# Recognition of a DUF721 protein by an antibody Fv

The target was a DUF721 domain-containing protein from the Patescibacteria group, and the sequence used may represent only one domain of it. The antibody's site was a largely helical surface with adjoining loops, where nonpolar side chains lay among lysines and glutamates.

Target sequence: MTFSKIDDLVKNRMRERGYSRQIDAITVIKTTEVFFKSKFPSFYHKINPISFKNGVLRIASLSAPIASELKLHEKEIIKCINIKLEKEVIQKLNFIL

Starting Fv: VH: QVHLQQSGAELLRPGTSVKMSCKASGYTFTDYAIGWTKQRPGHGLEWIGDINAKTGKTNYNEKFKGKATLTADKSSSTAYMQFSSLTSEDSAIYYCARGVIYGGKPSNTFYWGQGTSVTVSS VL: DIILTQDELSNPVTSGESVSISCRSSKSFVEGNIANEINWFLQRPGQSPQLLIYLANLRHSGVSDRFSGSGSGTDFTLEISRVKAEDVGVYYCQQSLQQPFTFGGGTKLEIK

Computed backbone of the complex, before any changes:
Amino acid sequence: MTFSKIDDLVKNRMRERGYSRQIDAITVIKTTEVFFKSKFPSFYHKINPISFKNGVLRIASLSAPIASELKLHEKEIIKCINIKLEKEVIQKLNFIL
Amino acid sequence: QVHLQQSGAELLRPGTSVKMSCKASGYTFTDYAIGWTKQRPGHGLEWIGDINAKTGKTNYNEKFKGKATLTADKSSSTAYMQFSSLTSEDSAIYYCARGVIYGGKPSNTFYWGQGTSVTVSS
Amino acid sequence: DIILTQDELSNPVTSGESVSISCRSSKSFVEGNIANEINWFLQRPGQSPQLLIYLANLRHSGVSDRFSGSGSGTDFTLEISRVKAEDVGVYYCQQSLQQPFTFGGGTKLEIK
């Protein structure tokens, strides 16, 4: 199964679970940036959402301690961003140093 | 536009029941929950419960279990709340609101209906 | 149940001034809740509640930047800058951390 075929299956599953309004990766990334700036004003510039694919939001971090702390709160962070998106879109955070 | 249109005012006698409606438009009904809230002067706002419009799964405030019954009709995009054994304490304005679903549970209510006034005369 | 306490404003507010509305929780939100699931609603006379702020400090779409929310733990505040006649009504805080979801008693804003 190719990456293209897997990506198509994930998109179809998201459409089945959602309504006609689709939430693309750019919207997820932008929403996450706004959320980080609002909730973590002292360090949001050190954590950058870089991609969203297959329910996984990848976040580049300039600080291992910050990434570790945010990982401990992963479920709550996911919930907050999904609330702001008004749909359960993000399933997992992946921090990259 | 998200819109929730509630049924009209009700004047009822004690001991009867009432079924009020909340018709949704402007979004996919089955993607969200409908929550219900009671507003009585001097008692503020009380969350009654919510229903997942896709699955029909309900959550109730314990205070309203056995009193309120929540249902949803996917084909008409309409949620219903029925109150049984009415008393004067049930006289209130009842609101429906669209709730966002996370982890299978409704949360945050961003959009509200106009309210249904219920008066139970003694 | 989580009890939310809102204080009354002592006097009507002068148009153009700022006002702060408080909400205190019987349980702390810091324990495992980084987002502080406190919401703020305005109910104008004769209208249904309207969401202003969610997750303690995020404005709902279309809400003026004159409204801001803050706080954590047990103490939360709604700030309204440059108060206008359209801001008259009752302000409610609500917690959506755990069921049953509960509301504060409301804070009435009047303009003199």
């Amino acid at each position: 199964m190719t990456f293209s075929k897997i990506d198509d299956l994930v998109k179809n599953r998201m459409r089945e679970r959602g309504y006609s309004r689709q939430i693309d990766a750019i919207t997820v990334i932008k929403t996450t940036e706004v959320f980080f700036k609002s909730k973590f004003p002292s360090f949001y510039h050190k954590i950058n959402p870089i991609s969203f694919k297959n329910g996984v939001l990848r976040i580049a971090s300039l600080s291992a301690p910050i990434a570790s702390e945010l990982k401990l709160h992963e479920k709550e962070i996911i919930k907050c961003i999904n609330i702001k998106l008004e749909k359960e879109v993000i399933q997992k955070l992946n921090f990259i140093l | 536009q998200v819109h929730l249109q509630q049924s009209g005012a009700e004047l009822l006698r004690p001991g009867t029941s009432v079924k009020m409606s909340c018709k949704a438009s402007g979004y996919t009904f089955t993607d969200y929950a409908i929550g219900w809230t009671k507003q009585r002067p001097g008692h503020g706002l009380e969350w009654i419960g919510d229903i997942n419009a896709k699955t029909g799964k309900t959550n109730y405030n314990e205070k309203f279990k056995g009193k309120a019954t929540l249902t949803a009709d996917k084909s008409s995009s309409t949620a219903y709340m029925q109150f049984s054994s009415l008393t004067s304490e049930d006289s209130a304005i009842y609101y429906c609101a669209r709730g966002v679903i996370y982890g299978g549970k409704p949360s945050n209510t961003f959009y509200w209906g106009q309210g249904t006034s219920v008066t139970v005369s003694s | 149940d989580i009890i939310l306490t809102q204080d009354e404003l002592s006097n009507p507010v002068t148009s153009g001034e700022s006002v702060s509305i408080s909400c205190r929780s019987s349980k702390s939100f810091v324990e495992g809740n980084i987002a502080n699931e406190i919401n703020w609603f305005l109910q104008r006379p004769g209208q249904s509640p309207q969401l202003l702020i969610y997750l303690a400090n995020l404005r709902h779409s279309g809400v003026s930047d004159r409204f801001s929310g803050s706080g954590s733990g047990t103490d939360f505040t709604l700030e309204i800058s440059r108060v206008k006649a359209e801001d008259v009504g009752v302000y409610y805080c609500q917690q959506s951390l755990q069921q049953p979801f509960t509301f504060g008693g409301g804070t009435k804003l009047e303009i003199k």

Nothing here was measured experimentally; both the structures and the effects on binding were predicted by computation. Antibody residues carry the prefix H: or L: for the heavy or light chain, and target residues carry none. Numbering runs sequentially along each chain and follows no antibody scheme.

In the starting model, H:Y102, H:N108, L:Y54 and L:L55 gathered around the target's I83. Salt bridges joined H:R98 to E86, H:D31 to K87 and L:E37 to K79, while the backbone of CDR-L1 hydrogen-bonded to E76. A script chose the changes, and each mutant was made from and compared with the best design so far, called the parent.

## H:Y27E/H:G103S

H:Y27 in CDR-H1 had no lasting contact with the target, whereas H:G103 in CDR-H3 hydrogen-bonded to E88 through its backbone. Following the changes to glutamate and serine, the complex showed impaired predicted binding, and the starting design was kept. The mutant could not be placed reliably on the target. Serine may have disturbed a backbone shape available to glycine, but either change could have been responsible.

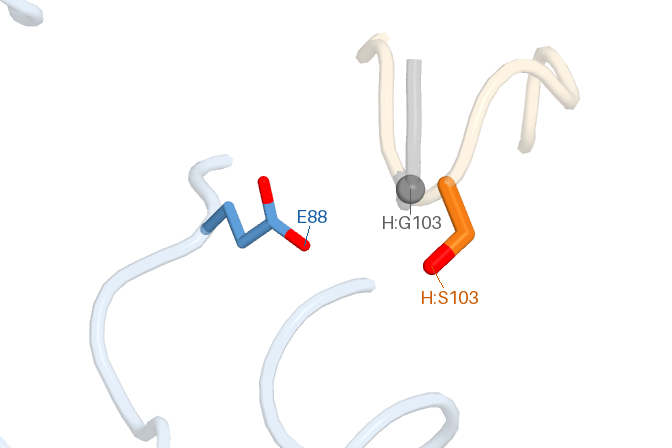
H:G103S near E88, overlaid on the parent's pose, with the old side chain gray, the new one orange and target residues blue. Throughout, dashed lines are the polar contacts of just the one model drawn; the text goes by what most predictions agree on, which may be fewer bonds.

## H:K54Y/H:S107T

Neither H:K54 in CDR-H2 nor H:S107 in CDR-H3 made steady contact with the target. Changing them to tyrosine and threonine was predicted to be a large improvement, and the mutant became the parent.

H:Y54 lay against N12 and R15, while H:T107 grazed I83. Elsewhere H:D31 gained a salt bridge to R15, H:T55 met E16 and H:I101 met G18, extending the interface toward the target's N-terminus. An aromatic ring can rest along an arginine that would repel lysine, a plausible source of the gain, although neither change was tried alone.

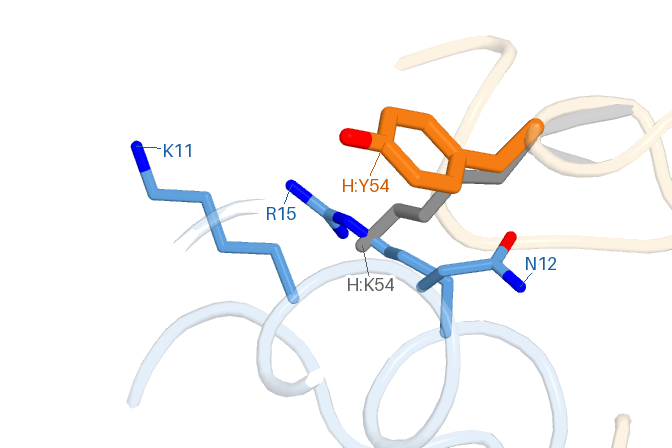
H:K54Y beside K11, N12 and R15, with the earlier binder overlaid on the mutant's pose.

## H:G103V/L:L58I

Valine replaced the glycine bonded to E88, and isoleucine replaced L:L58, a CDR-L2 residue resting against F35 and K39. The prediction was for much weaker binding than that of the parent, which was retained. No dependable model of the complex emerged. Both new residues branch close to the backbone, which could have strained the heavy-chain loop or spoiled the fit at F35.

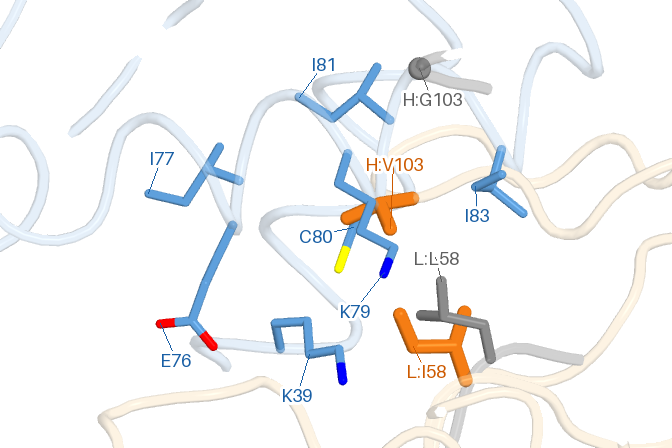
H:G103V/L:L58I overlaid on the parent's pose, with target residues including K39, K79, C80 and I83.

## H:G104V/L:L58R

H:G104, in glancing contact with E16, R17 and E88, became valine, and L:L58, against F35 and K39, became arginine. Versus the parent, this mutant was predicted to bind far worse and was set aside. Its position on the target was uncertain. Arginine may have been repelled by K39, and valine may have restricted CDR-H3.

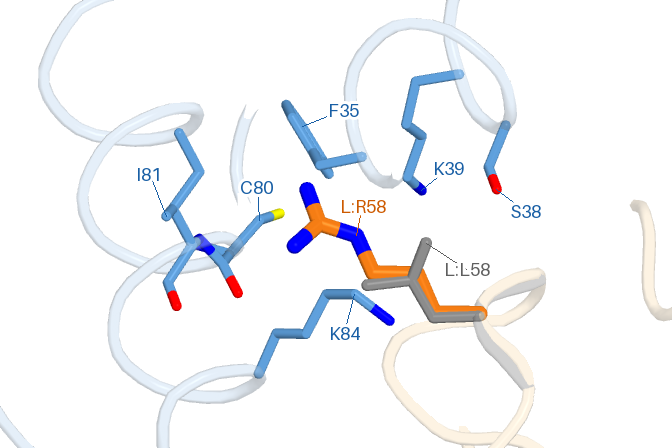
L:L58R overlaid on the parent's pose, near F35, S38, K39 and K84.

## H:Y102R

H:Y102 in CDR-H3 spread across K79, N82, I83 and E88. Introducing arginine brought a steep decline in predicted binding, so the tyrosine stayed. The new contacts could not be assigned, but the loss belonged to this change alone. A broad ring probably covered the helix better than a flexible side chain that also brought positive charge toward K79.

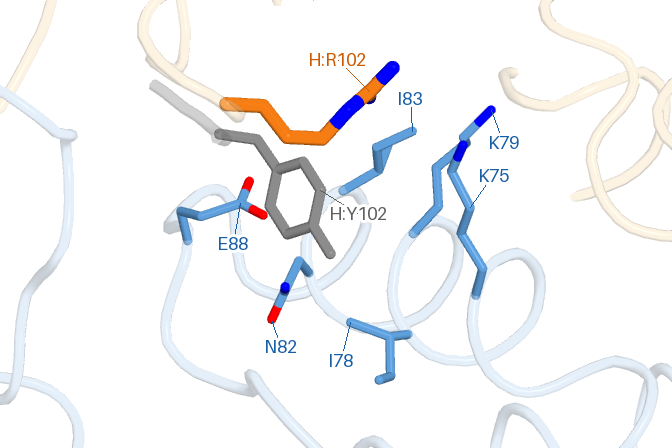
H:Y102R with K79, N82, I83 and E88.

## H:T55D/L:Y54K

Aspartate replaced H:T55, which touched E16, and lysine replaced the framework residue L:Y54, which lay against I83 and K84. Following these changes, computed binding was severely impaired, and neither was kept. The mutant had no well-defined placement. Each change put like charges near one another, aspartate by E16 and lysine by K84, so either could have contributed.

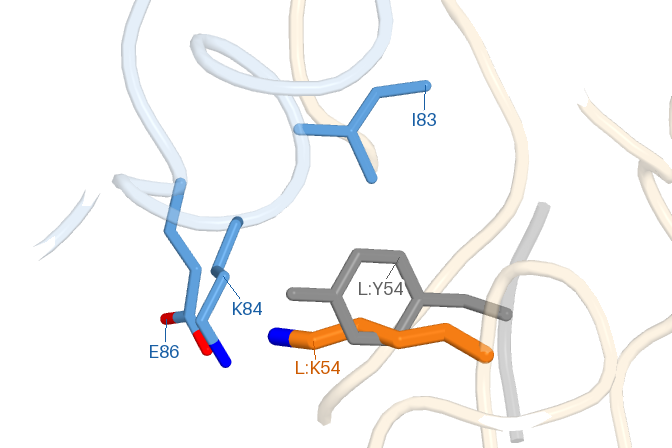
L:Y54K beside I83, K84 and E86.

## H:G104Y/H:N108F

Aromatic residues replaced H:G104, which skimmed E16, R17 and E88, and H:N108, which sat against I83. The pair was predicted to be a major setback, and the parent stood. With no trustworthy arrangement to inspect, the cause remained open, though the rings may have needed more room than CDR-H3 had at this surface.

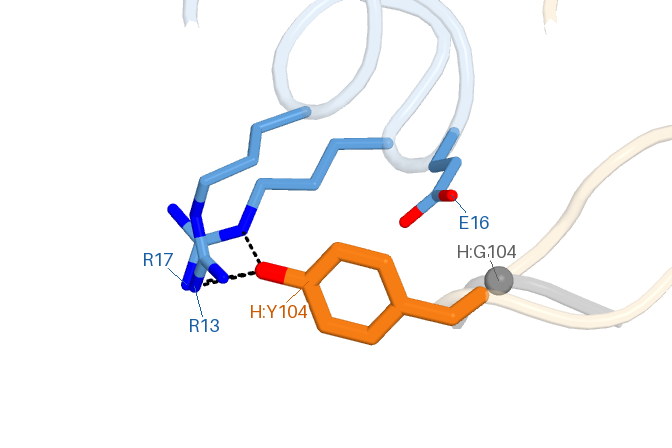
H:G104Y near R13, E16 and R17.

## L:Y54W

The light-chain tyrosine against I83 and K84 was changed on its own to tryptophan. Binding was computed to be greatly weakened relative to the parent, and tyrosine was retained. The mutant's contacts were unresolved. Aromatic character alone was apparently insufficient here; the size of the ring, or its hydroxyl group, probably mattered too.

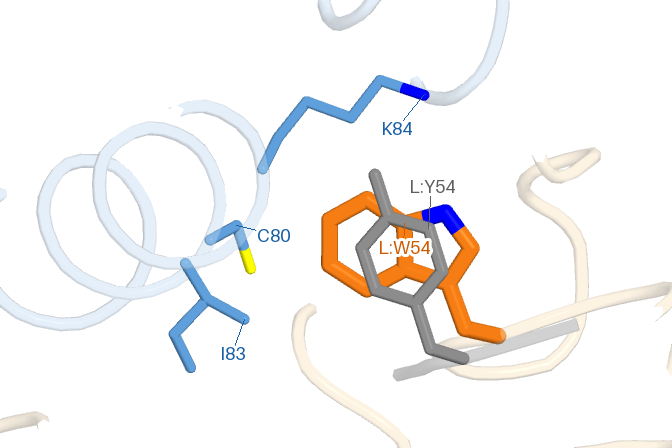
L:Y54W with C80, I83 and K84.

## H:D31Y/L:H60R

H:D31, which formed salt bridges with R15 and K87 and touched S20, became tyrosine. L:H60, just within reach of E86, became arginine. Against the parent, the mutant was expected to bind far worse and was discarded. No reliable structure showed whether arginine paired with E86. Removing an acid from between basic target residues was one plausible cost.

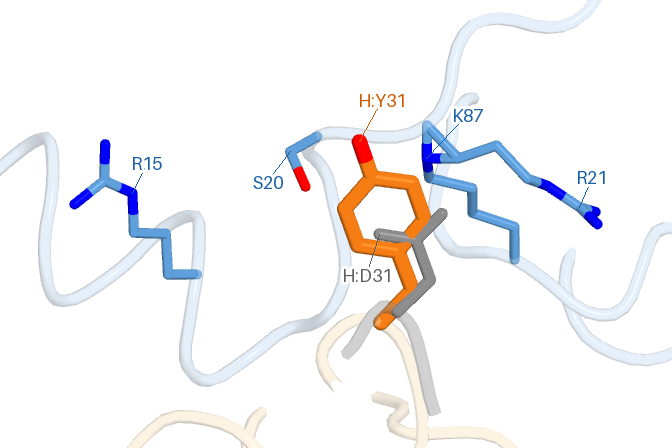
H:D31Y among R15, S20, R21 and K87.

## H:D31G/H:Y54K

Glycine replaced the aspartate that engaged R15, S20 and K87, while H:Y54, against N12 and R15, reverted to lysine. These changes produced a decline in predicted binding and were not carried forward.

Neither new residue held a steady contact, and the contacts of H:T55 with E16 and H:I101 with G18 also vanished. This suggested that the aspartate, the tyrosine or both helped hold their neighbours against the target's N-terminal region.

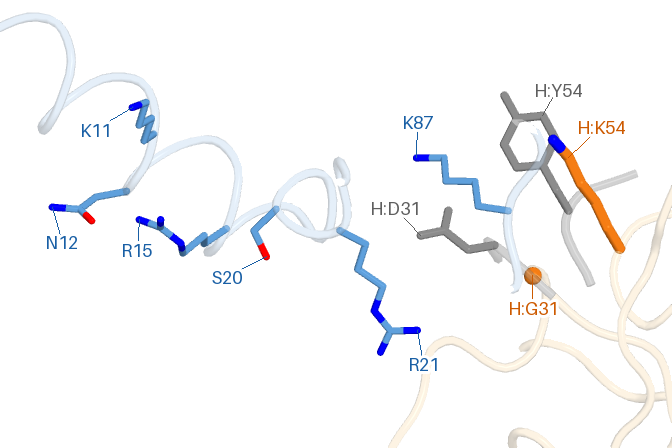
H:D31G/H:Y54K with N12, R15, S20 and K87.

## H:D31T/L:G32H

Threonine took the place of H:D31, the partner of R15 and K87, and histidine that of L:G32, which lightly touched E76. After these changes the complex showed sharply impaired predicted binding, leaving the parent in place. The mutant's orientation was unclear. Lost charge in CDR-H1 and added bulk in CDR-L1 were both possible causes.

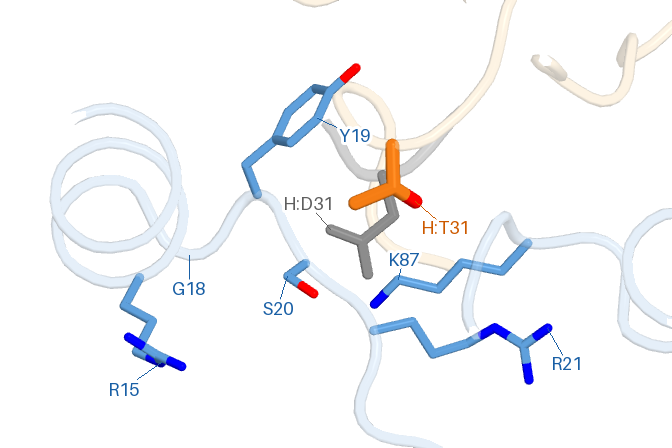
H:D31T near R15, S20, R21 and K87.

## H:Y32L

H:Y32 in CDR-H1 lay along E86 and K87, hydrogen-bonding to K87 and to the backbone of E86. Changing it to leucine was, by prediction, a large setback, and the tyrosine was kept. Although the mutant gave no credible bound structure, leucine's side chain cannot form hydrogen bonds, so this target loop probably favored a ring with a polar tip.

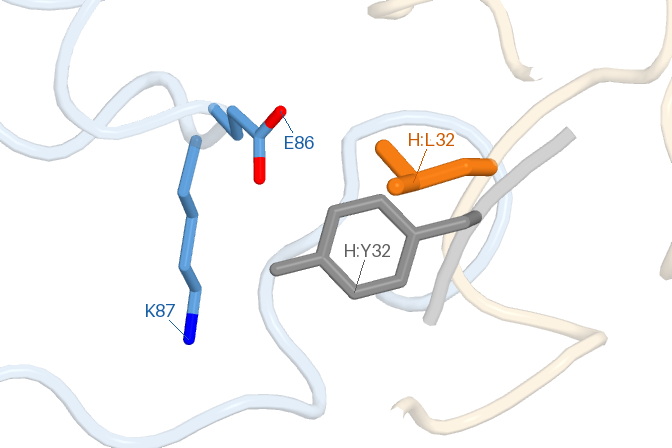
H:Y32L beside E86 and K87.

## L:L58E

The leucine against F35 and K39 was changed alone to glutamate. The computed verdict was much weaker binding, and the parent was retained. No new contacts could be established. Glutamate might have been expected to pair with K39, but the position seemed to need nonpolar contact with F35 and the hydrocarbon stem of that lysine.

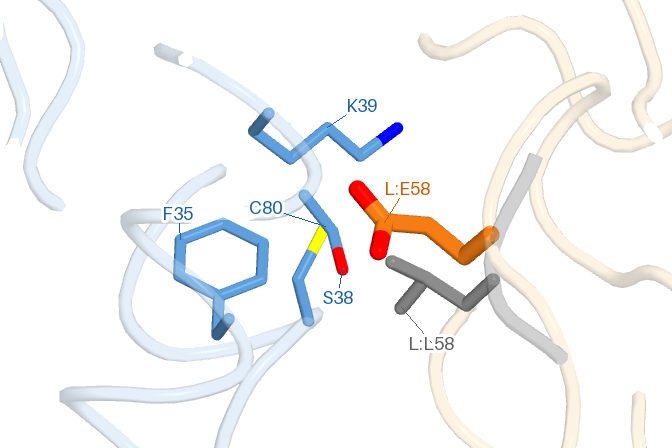
L:L58E overlaid on the parent's pose, with F35, S38, K39 and C80.

## L:I34W/L:L58V

L:I34 in CDR-L1 nestled among K39, F40, H73, E76 and I77, with a backbone hydrogen bond to K39. It became tryptophan, while L:L58, against F35 and K39, became valine. Compared with the parent, the mutant was predicted to bind worse and was dropped.

Tryptophan reached L70 and hydrogen-bonded to H73, but lost I77 and the backbone bond to K39. Valine kept only F35. Elsewhere L:Y54 gained a hydrogen bond to the K84 backbone, and H:D31 met R21 while losing its bridge to K87. The new contacts may not have repaid the looser fit around K39.

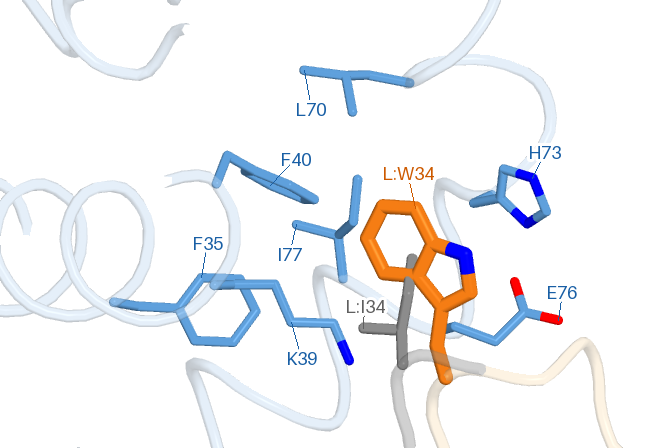
L:I34W among K39, F40, L70, H73, E76 and I77.

## L:I34V

The same isoleucine, set among K39, F40, H73, E76 and I77, was shortened by one carbon. Introducing valine gave a large decline in predicted binding, and isoleucine stayed. Valine preserved the backbone bond and still touched K39 and E76, but no longer reached F40, H73 or I77. The small deletion probably left a largely nonpolar recess underfilled.

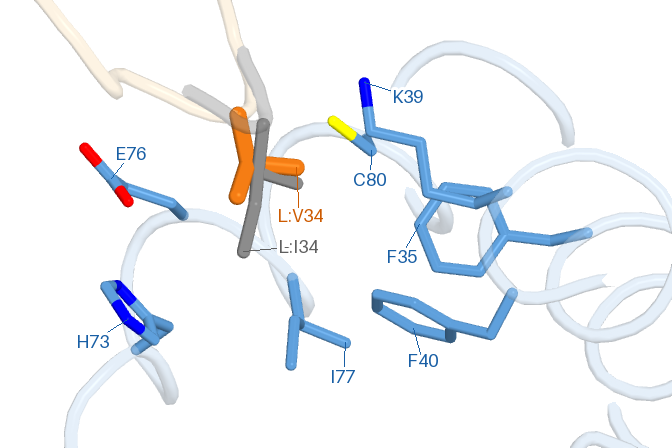
L:I34V with K39, F40, H73, E76 and I77.

## H:F110N

H:F110 in CDR-H3, whose ring lay against I83 and E86, became asparagine. Following this change, the complex showed greatly improved predicted binding, and the mutant became the parent.

H:N110 hydrogen-bonded to E86, and H:Y32 exchanged its bond to that residue's backbone for one to its side chain. H:T107 settled against I83, and L:N57 bonded to the backbone of S38. The E86 carboxylate was probably better served by hydrogen-bond donors than by a nonpolar ring. The gain came even though H:D31 lost its salt bridges to R15 and K87, so those pairings appeared dispensable in this arrangement.

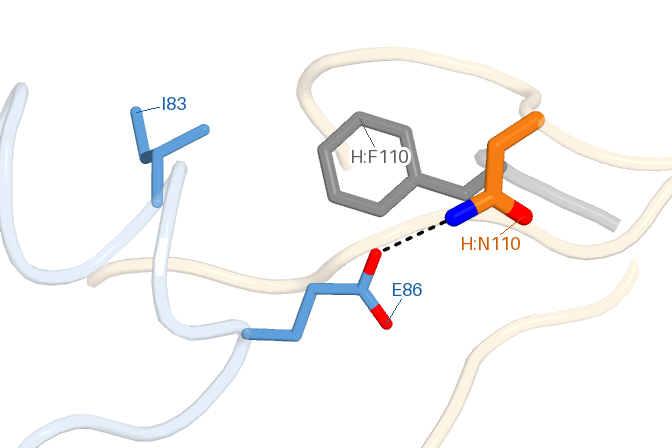
H:F110N beside I83 and E86.

## H:N110T/L:E37R

Threonine replaced the asparagine bonded to E86, and arginine replaced L:E37, the salt-bridge partner of K79. The prediction marked this as a serious setback, and neither change was adopted. The bound geometry remained uncertain. Reversing the charge opposite K79 could have turned attraction into repulsion, and threonine may have been too short to reach E86.

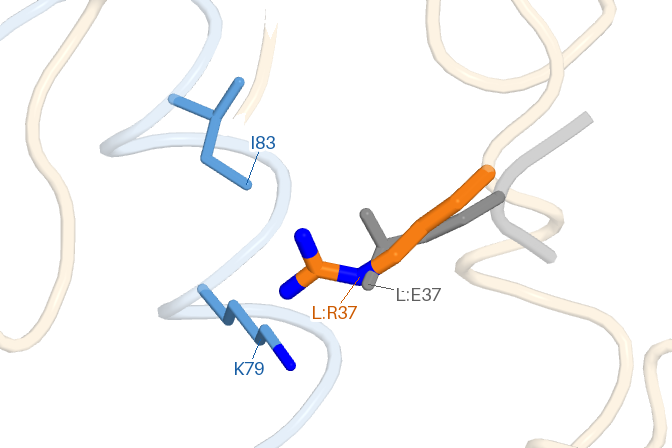
L:E37R near K79 and I83.

## L:N33S/L:L97Q

L:N33 in CDR-L1, which only brushed E76, became serine, and L:L97 in CDR-L3, with no persistent target contact, became glutamine. Binding was computed to improve relative to the parent, and both changes were kept.

L:S33 hydrogen-bonded to E76, while L:A35 lost its backbone bond to that residue and L:I34 gained contact with K39 at the expense of H73. The compact hydroxyl may have suited the carboxylate better. L:Q97 made no steady contact either, so any contribution from it went unexplained.

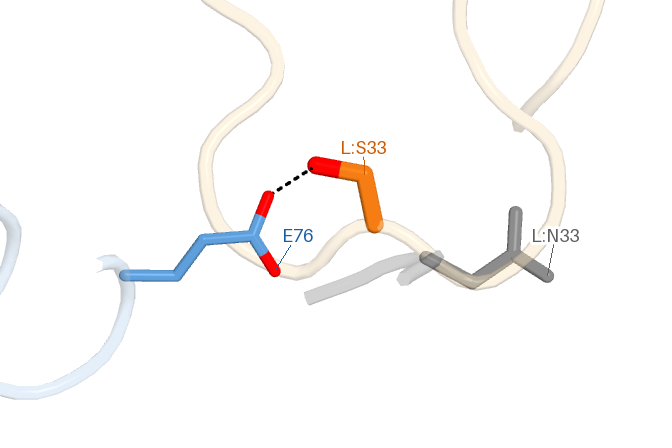
L:N33S beside E76.

## The resulting Fv and the target's preferences

The best design combined H:K54Y/H:S107T/H:F110N/L:N33S/L:L97Q. It was predicted to bind far better than the starting Fv, and its interface was modelled with confidence.

Final Fv: VH: QVHLQQSGAELLRPGTSVKMSCKASGYTFTDYAIGWTKQRPGHGLEWIGDINAYTGKTNYNEKFKGKATLTADKSSSTAYMQFSSLTSEDSAIYYCARGVIYGGKPTNTNYWGQGTSVTVSS VL: DIILTQDELSNPVTSGESVSISCRSSKSFVEGSIANEINWFLQRPGQSPQLLIYLANLRHSGVSDRFSGSGSGTDFTLEISRVKAEDVGVYYCQQSQQQPFTFGGGTKLEIK

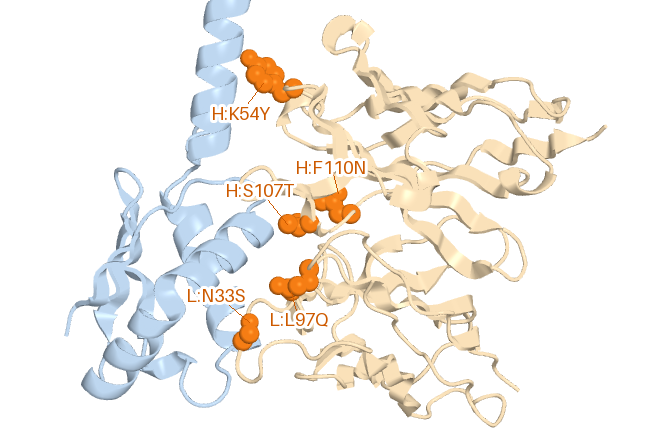
The whole final complex, with the target pale blue, the binder pale orange and side chains that differ from the start as orange spheres.

The predictions favored close, uncharged cover over the helix bearing I83, supplied by H:V100, H:Y102, H:T107, L:Y54 and L:L55. Tyrosine was preferred to arginine at H:102 and to tryptophan at L:54. Around F35, K39 and F40 they favored aliphatic side chains of the proper reach, isoleucine at L:34 and leucine at L:58, with L:N57 adding hydrogen bonds.

The target's glutamates were best met by polar partners: H:R98, H:Y32 and H:N110 for E86, the backbone of H:G103 for E88, and L:S33 for E76. Of these, the small amide at H:110 gave the only gain traceable to a single change. Among the basic residues, K79 paired with L:E37, R21 ended up paired with H:D31, and R15 lay against the ring of H:Y54.

The predictions disfavored shortening L:I34, putting a charge in place of L:L58 and exchanging H:Y32 for leucine. On the less direct evidence of paired changes, they also argued against placing like charges opposite one another, removing the acid at H:31 and enlarging the glycines at H:103 and H:104.